Student: The target is an Abi family protein from Pseudomonadota, with this sequence: MDRSNSNLHSLQAQNPASPPVIDDAALEAALSADRFGRYLAWAGGDRARALDLYALNIRLSEALYPSLQMLEVVLRNRIHAIMSEAIAPDWLLRDDTLLVPHQAMQIATAVSELGRDTKAPTPSGIVAALTFSFWTTMLGPSYENLWQTHLHRIGRRRDGKGLRRKDFSAPLTPIRILRNRIAHHEPVLSWNLPGHHQAMHRLTGWLSPGAATWCFTFDRFVAVCPSTRIGLLNN

The starting design is an 81-residue minibinder: SEDLEEIRENIEVIFSIIDVLDTRRDMVELLNQFAHHGKAFLDKEEYEELERLVKEIIEEAKSVPEMIERFKKVLRRLEEL

Predicted starting complex, target first:
């Protein structure tokens, strides 16, 4: 009995890969003209390519989050641990002028925000509320003396050689900017993401080998990042 | 010296990323960070000139591309030191 090829064969013959109908104008409006315009320029005016690049930017930003978060958490906690030991557990709340004025303002802001949610700020609460830039500034050149006396203890090279402050400071500058761009949903496709990802892992490994090893068990960046250069026009 | 080596390394880092920056926020933060770092490496006269040039770029540039081009000029002058 072959007259009903229709039901089973129709289901098997149906092409489920037919692309969904997407209202491109509504989608592009939702993504804003300014933000989408960058991807459209990179795509040479090809809107389908621009949407593909937009989606790739999302996936790469997502894939970088584990490495970025681990580095930020470990860096801040290592600095806090050394400063707690060397100065005091409440070193962030002390009146002395150990820190540059901009960082003092960042602390005042963090204390104010915690006060809105709690009765009193704790050292651990302040540490968690401070931005990545606060912690990267602790490794800037204004702190070379503090590095020589205390902060060099935040990490070790795997080969046993000493770390210099600039071994952190130089790669942290682009990493901080990249991290902030991702947090603001800015485009990153033109960046050397593999190089910065490698630097994030290297720095985390110097601060905490265990954290770096653990992070790699769920880090998907290498799997998500295209193996060839991303073709961007008008770059 | 180690100070001159570090400032040149910082300049190279900036050149490696400056052309991918397209927001005023990122440029202002980068300009101010570089000026602040320069205080540690430059003598007083050099630092005051750097701070003046950075302030001029922030206040007078009309676009991010203009900020980039003016900052590149500052960086190239410092590389010659």
């Amino acid at each position: 009995m072959d007259r009903s090829n229709s039901n089973l064969h129709s289901l098997q013959a149906q092409n489920p890969a037919s692309p969904p109908v997407i209202d491109d104008a509504a989608l592009e409006a939702a993504l804003s003209a300014d933000r989408f315009g960058r991807y459209l320029a990179w795509a040479g005016g090809d809107r389908a390519r621009a949407l593909d690049l937009y989606a790739l930017n999302i996936r790469l930003s997502e894939a970088l989050y584990p490495s970025l978060q681990m580095l930020e958490v470990v860096l801040r906690n290592r600095i806090h641990a050394i400063m707690s030991e060397a100065i005091a557990p409440d070193w962030l709340l002390r009146d002395d002028t150990l820190l540059v004025p901009h960082q003092a303002m960042q602390i005042a802001t963090a204390v104010s925000e915690l006060g809105r949610d709690t009765k009193a700020p704790t050292p651990s609460g302040i540490v968690a509320a401070l931005t990545f830039s606060f912690w990267t500034t602790m490794l800037g050149p204004s702190y070379e003396n503090l590095w020589q006396t205390h902060l060099h203890r935040i990490g070790r090279r795997r080969d046993g050689k000493g770390l210099r402050r600039k071994d952190f400071s130089a790669p942290l500058t682009p990493i901080r900017i990249l991290r902030n761009r991702i947090a603001h949903h800015e485009p990153v496709l033109s960046w050397n993401l593999p190089g910065h990802h490698q630097a994030m892992h290297r720095l985390t490994g110097w601060l905490s080998p265990g954290a770096a090893t653990w992070c790699f068990t769920f880090d998907r960046f290498v799997a998500v990042c295209p193996s060839t250069r991303i073709g961007l026009l008008n770059n | 010296s180690e100070d001159l080596e570090e400032i040149r390394e910082n300049i190279e880092v900036i050149f490696s990323i400056i052309d991918v920056l397209d927001t005023r926020r990122d440029m202002v933060e980068l300009l101010n960070q570089f000026a602040h770092h320069g205080k540690a490496f430059l003598d007083k006269e050099e630092y005051e000139e750097l701070e003046r040039l950075v302030k001029e770029i922030i206040e007078e540039a009309k676009s991010v591309p203009e900020m980039i081009e003016r900052f590149k000029k500052v960086l190239r002058r410092l590389e010659e030191l």

Where do they meet?

Tutor: The site is mostly helical and rich in positive charge, including target Arg38, Arg165, Lys166, Arg176 and Arg181. Target Pro141, Pro174, Ile177 and Trp191 offer nonpolar surface. The binder presents its first two helices and the loop between them. All structures and binding effects here are computed, not measured. Each step is compared with the template, meaning the best design so far.

Student: What does E29G/L53E do?

Tutor: The pair is expected to enhance affinity and becomes the template. Binder Glu29, in helix 2, forms a salt bridge with target Arg176, which glycine only grazes. Binder position 53, in helix 3, has no lasting target contact as leucine or glutamate. The contacts don't explain the gain, and neither mutation can take the credit alone.

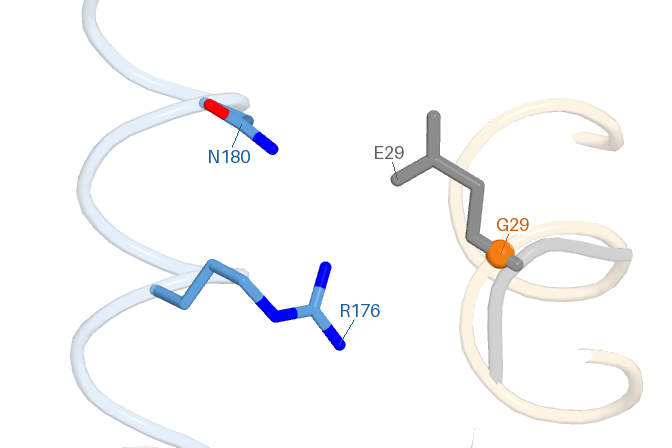
E29G near target Arg176 and Asn180, with the old side chain gray, the new residue orange and target residues blue. Only one of the repeated predictions is pictured each time, with dashes for its possible hydrogen bonds; the description keeps to bonds found in a majority of the models.

Student: What about D22P?

Tutor: Predicted affinity falls sharply, so the template stays. Asp22, in the binder's loop, forms salt bridges with target Arg38 and Arg181, although it also lies near the like-charged Glu186. With proline, the binder cannot be placed reliably. Losing the charge and constraining the loop's backbone could each contribute.

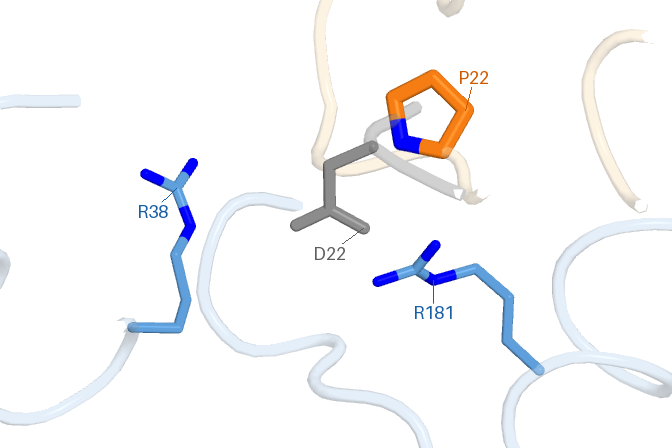
D22P overlaid on the template's pose, beside target Arg38 and Arg181.

Student: How does E6W fare?

Tutor: It underperforms badly in silico and is dropped. Binder Glu6, in helix 1, pairs with target Arg165 and rests against Lys166. The tryptophan variant has no dependable binding position. A bulky, neutral ring is probably a poor substitute for an acid beside these positive side chains.

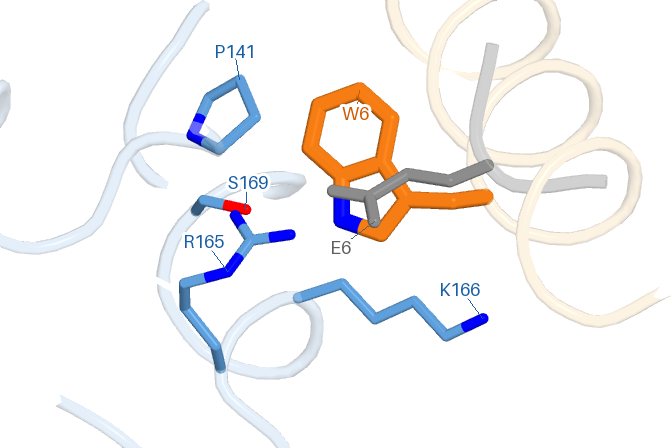
E6W with target Pro141, Arg165, Lys166 and Ser169.

Student: And T23R?

Tutor: That is expected to hurt greatly, so the binder keeps Thr23. This loop residue lies against target Glu186, and with arginine the arrangement of the complex becomes uncertain. One might expect arginine to pair with that glutamate, but its length may be hard to accommodate, and target arginines are nearby too.

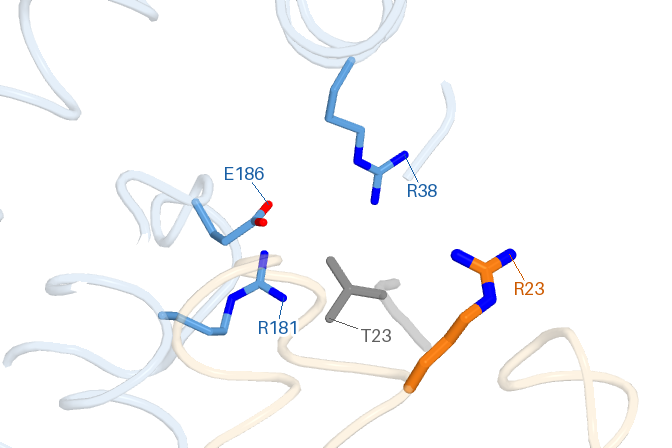
T23R superimposed on the template's pose, near target Arg38, Arg181 and Glu186.

Student: What happens with Q33I?

Tutor: Predicted affinity rises, and Ile33 joins the template. Binder Gln33, in helix 2, hydrogen-bonds to target Thr173 and Arg176. Isoleucine instead nestles against Arg176 and Ile177. Arginine has a hydrocarbon stalk beneath its charged tip, so nonpolar packing may be worth more here than hydrogen bonds that compete with water.

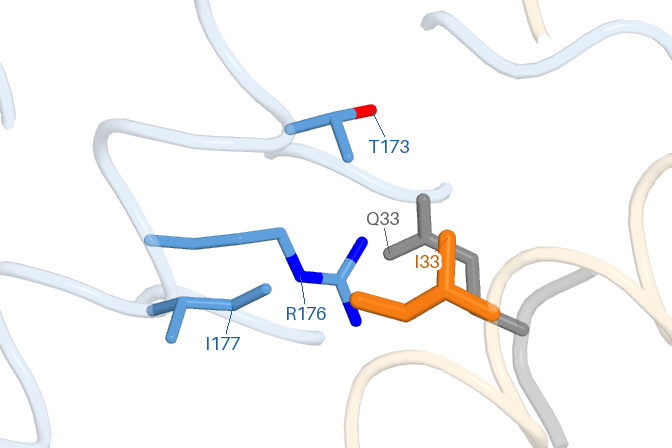
Q33I beside target Thr173, Arg176 and Ile177.

Student: What does D26A do?

Tutor: It is expected to reduce affinity severely and is set aside. Binder Asp26, in helix 2, sits against target Ile177 and Arg181 and forms a salt bridge with the latter. Alanine leaves the binder without a trustworthy placement, which suggests that the carboxylate helps anchor it.

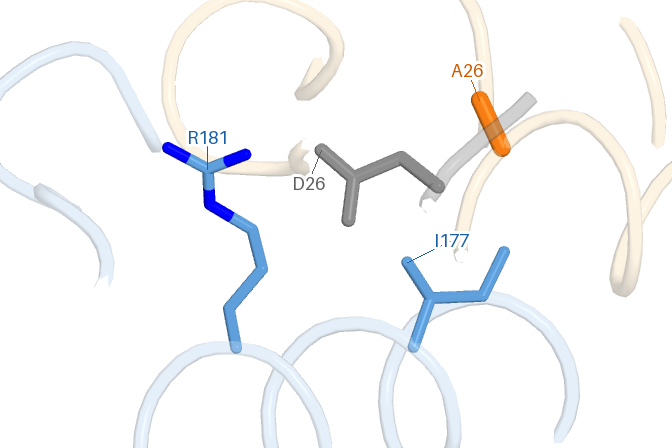
D26A overlaid on the template's pose, with target Ile177 and Arg181.

Student: How about L21M/A40F?

Tutor: Together they underperform by a wide margin in silico, and neither is kept. Leu21, in the binder's loop, touches target Trp191, and methionine also reaches Ile177. Binder Ala40, in helix 2, touches target Pro141, and phenylalanine adds Ser142. Broader contact therefore need not mean a better design. These contacts reveal neither the cause of the loss nor which mutation is responsible.

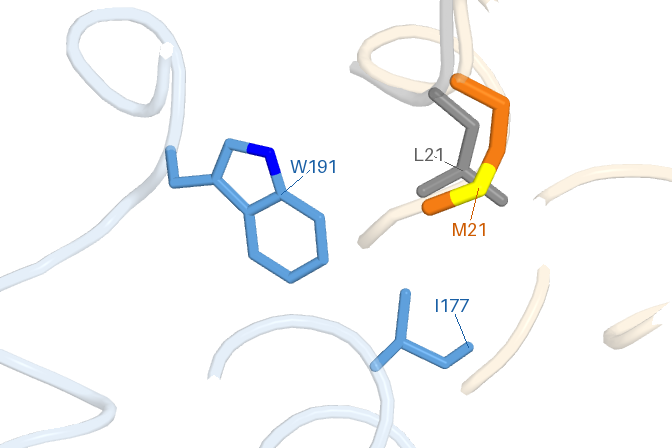
L21M near target Ile177 and Trp191.

Student: What comes of R25K?

Tutor: Predicted affinity falls steeply, so Arg25 stays. In the template, this binder residue in helix 2 leans on target His184 and forms a salt bridge with Glu186. Lysine hydrogen-bonds to His184 but loses the bridge. Since the charge is unchanged, arginine's reach and flat guanidinium group probably matter.

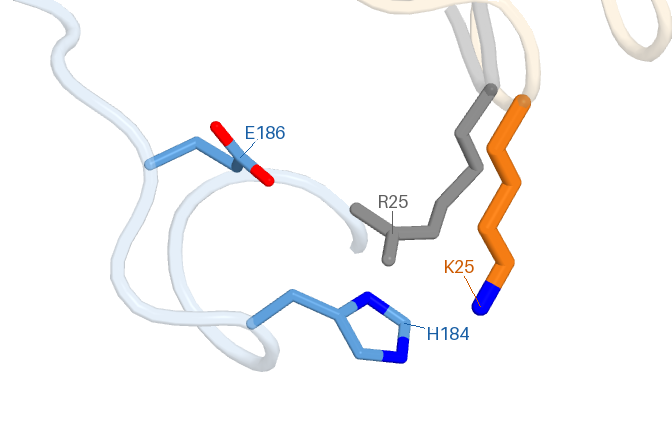
R25K with target His184 and Glu186.

Student: And F41L?

Tutor: It outperforms the template in silico and is carried forward. Binder position 41, in helix 2, rests on target Pro141 as either phenylalanine or leucine. The smaller side chain may fit the proline ring more comfortably, though the unchanged contact leaves the reason open.

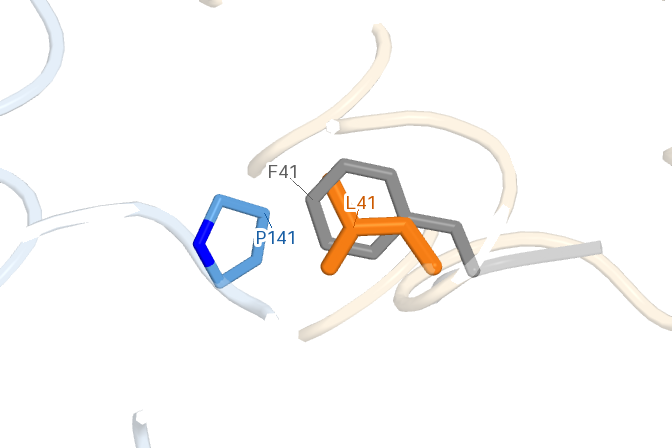
F41L beside target Pro141.

Student: How does L30M compare?

Tutor: Predicted affinity is about the same, and the template retains Leu30. In the binder's helix 2, leucine meets target Ile177, whereas methionine meets Thr173, a turn away along the target helix. This looks like an even trade of one packing contact for another.

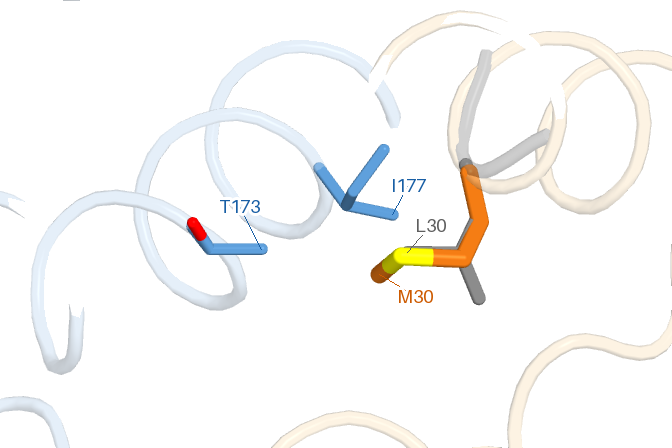
L30M with target Thr173 and Ile177.

Student: What about D26H?

Tutor: It is expected to hurt severely and is not adopted. Binder Asp26 holds target Arg181 in a salt bridge and touches Ile177, but the histidine variant has no convincing docked arrangement. Histidine is larger and mostly neutral, so polarity alone seems unable to replace the acid.

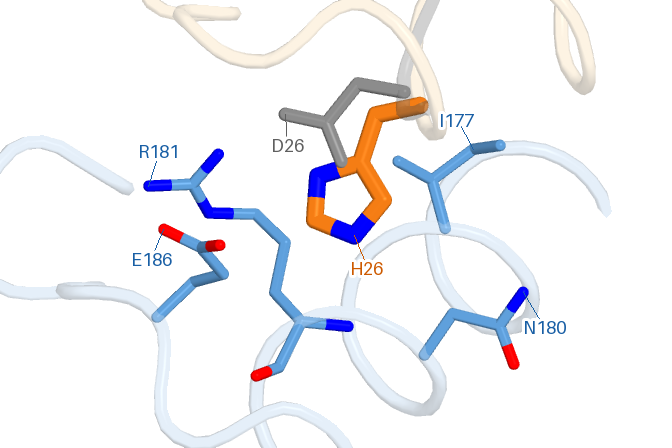
D26H superimposed on the template's pose, among target Ile177, Asn180, Arg181 and Glu186.

Student: What does R25T/H37M do?

Tutor: This step is expected to reduce affinity, leaving the template unchanged. Threonine at binder position 25 keeps no stable target contact, giving up arginine's hold on His184 and Glu186. Binder position 37, in helix 2, touches target Pro141 before and after. The lost arginine is a plausible cause, consistent with R25K, but the two mutations' effects cannot be separated.

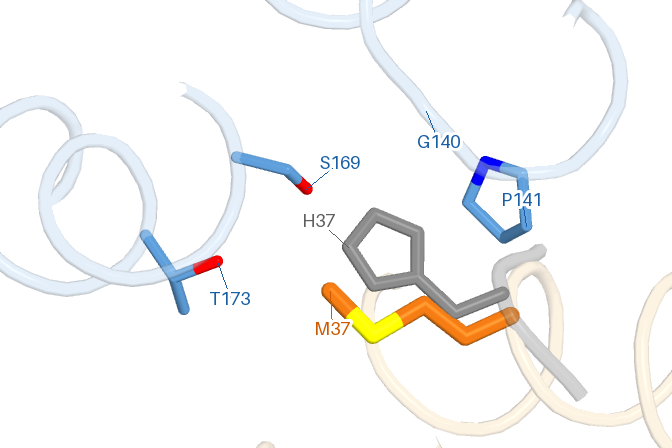
H37M near target Gly140, Pro141, Ser169 and Thr173.

Student: How does T23Q fare?

Tutor: It underperforms heavily in silico and is discarded. Binder Thr23 only brushes target Arg181 and Glu186 in the current template, yet glutamine leaves the binding position unresolved. Such light contacts hardly explain that. With arginine also disfavored, the loop may depend on threonine's compact, branched shape.

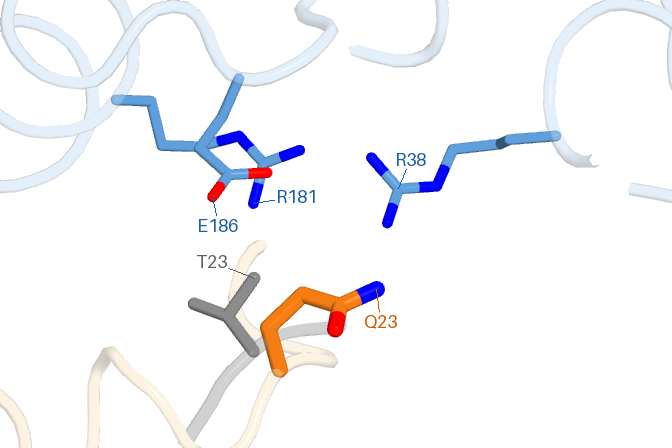
T23Q overlaid on the template's pose, with target Arg38, Arg181 and Glu186.

Student: And D26E?

Tutor: Predicted affinity falls, though less than with alanine or histidine, and the binder keeps Asp26. Glutamate preserves the packing and salt bridge with target Arg181 but loses Ile177. The charge appears to matter most, with aspartate's shorter length giving the better fit.

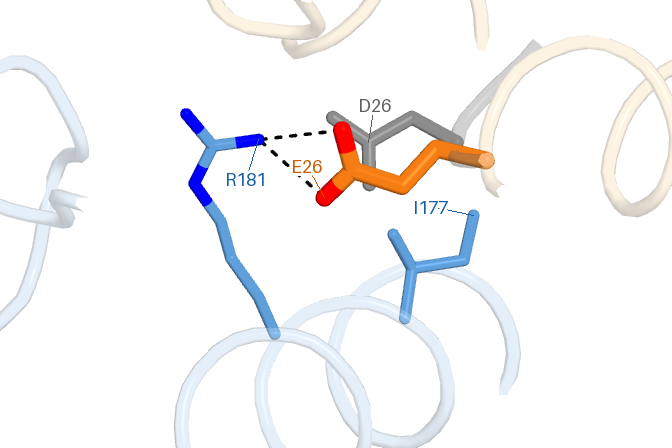
D26E beside target Ile177 and Arg181.

Student: What happens with E6Y?

Tutor: It is expected to reduce affinity greatly, so binder Glu6 remains. Tyrosine gives up the salt bridge with target Arg165 and merely skims Glu144, Arg165 and Lys166. As with tryptophan, an aromatic ring seems unable to stand in for the negative charge.

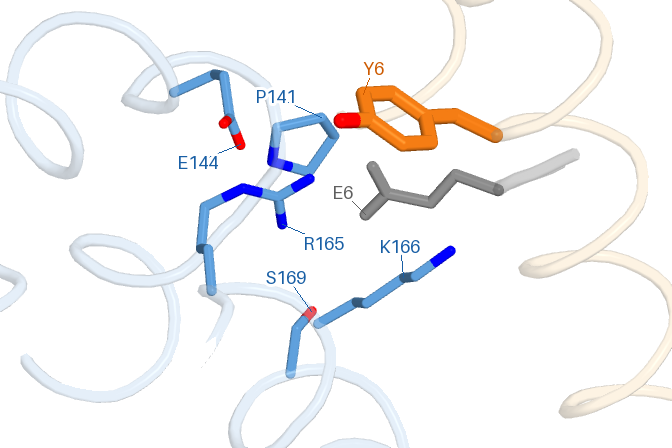
E6Y among target Pro141, Glu144, Arg165, Lys166 and Ser169.

Student: What about D22Y/D26L?

Tutor: Predicted affinity falls a long way, and the template stands. These binder aspartates both pair with target Arg181, and Asp22 also pairs with Arg38. With neutral replacements, no reliable complex emerges. That fits earlier results at both positions, without showing each mutation's share.

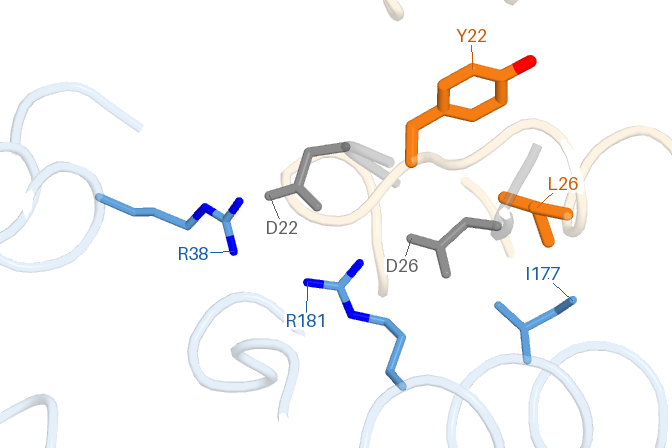
D22Y/D26L superimposed on the template's pose, near target Arg38, Ile177 and Arg181.

Student: How does I33S compare?

Tutor: It underperforms in silico, so binder Ile33 is retained. In this template isoleucine lies along target Arg176, while serine hydrogen-bonds to it. Binder Asp22 also ceases to sit near the like-charged target Glu186, but any relief is evidently insufficient. Serine and glutamine both trail isoleucine, suggesting a preference for nonpolar packing.

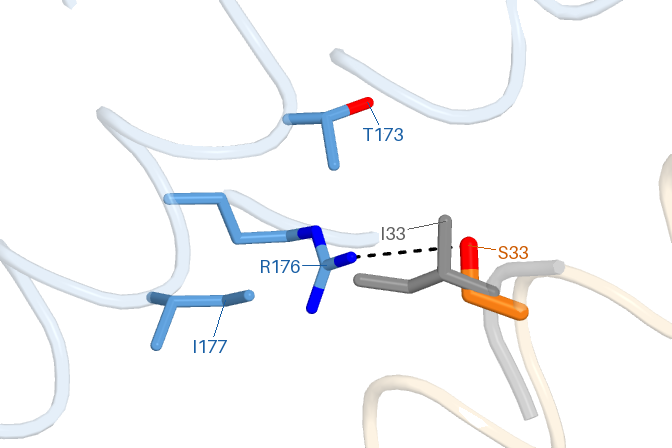
I33S with target Thr173, Arg176 and Ile177.

Student: What does D22E do?

Tutor: Predicted affinity is essentially unchanged, and the template keeps Asp22. Glutamate maintains the salt bridges with target Arg38 and Arg181, adds packing against Arg38 and is no longer close to Glu186. This loop position seems to accept either acid, whereas binder position 26 is more particular about length.

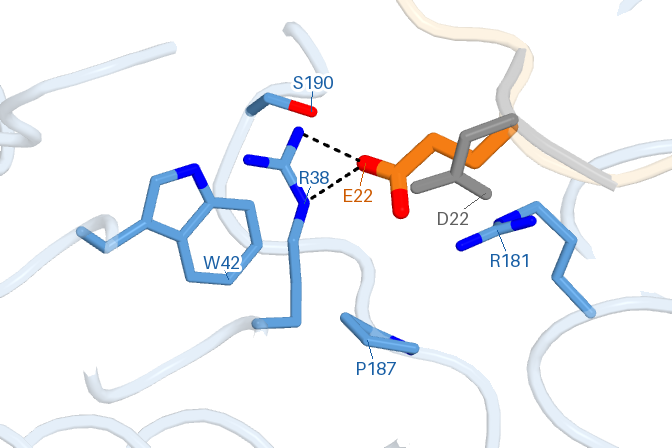
D22E among target Arg38, Trp42, Arg181, Pro187 and Ser190.

Student: Which design comes out best overall?

Tutor: The one carrying E29G/Q33I/F41L/L53E. It far outperforms the start in silico, and its interface is predicted with confidence. Its sequence is: SEDLEEIRENIEVIFSIIDVLDTRRDMVGLLNIFAHHGKALLDKEEYEELEREVKEIIEEAKSVPEMIERFKKVLRRLEEL

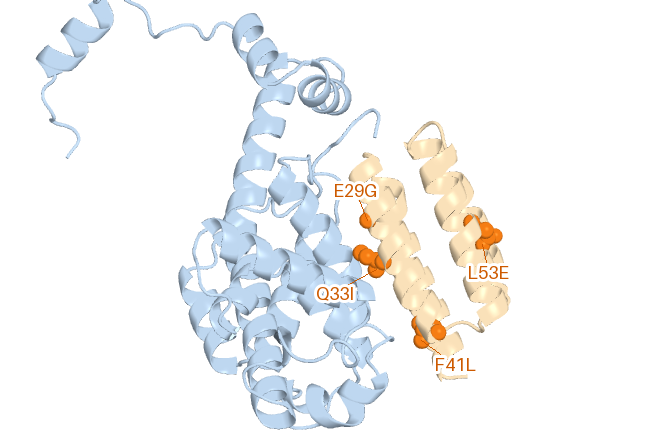
The whole final complex, with the target pale blue, the binder pale orange and side chains that differ from the start as orange spheres.

Student: So what does this target want from a binder?

Tutor: The predictions favor acids facing its basic patches: binder Glu6 at target Arg165, aspartate or glutamate at binder position 22 for target Arg38 and Arg181, and binder Asp26 at target Arg181. They also favor binder Arg25 against target His184 and Glu186, with compact Thr23 in the binder's loop. Not every salt bridge is needed, since the best design does without that of binder Glu29.

Along helix 2, they favor moderately sized nonpolar side chains: binder Ile33 on target Arg176, binder Leu41 on target Pro141, and leucine or methionine at binder position 30. Binder Val13 and Ile17 cover target Pro174, binder Val20 and Leu21 cover target Trp191, and binder Glu9 pairs with target Lys166, though no step tests these individually.

The predictions argue against aromatics at binder position 6, removing the acid at 22 or 26, long side chains at 23, replacing Arg25, polar residues at 33, and the L21M/A40F combination.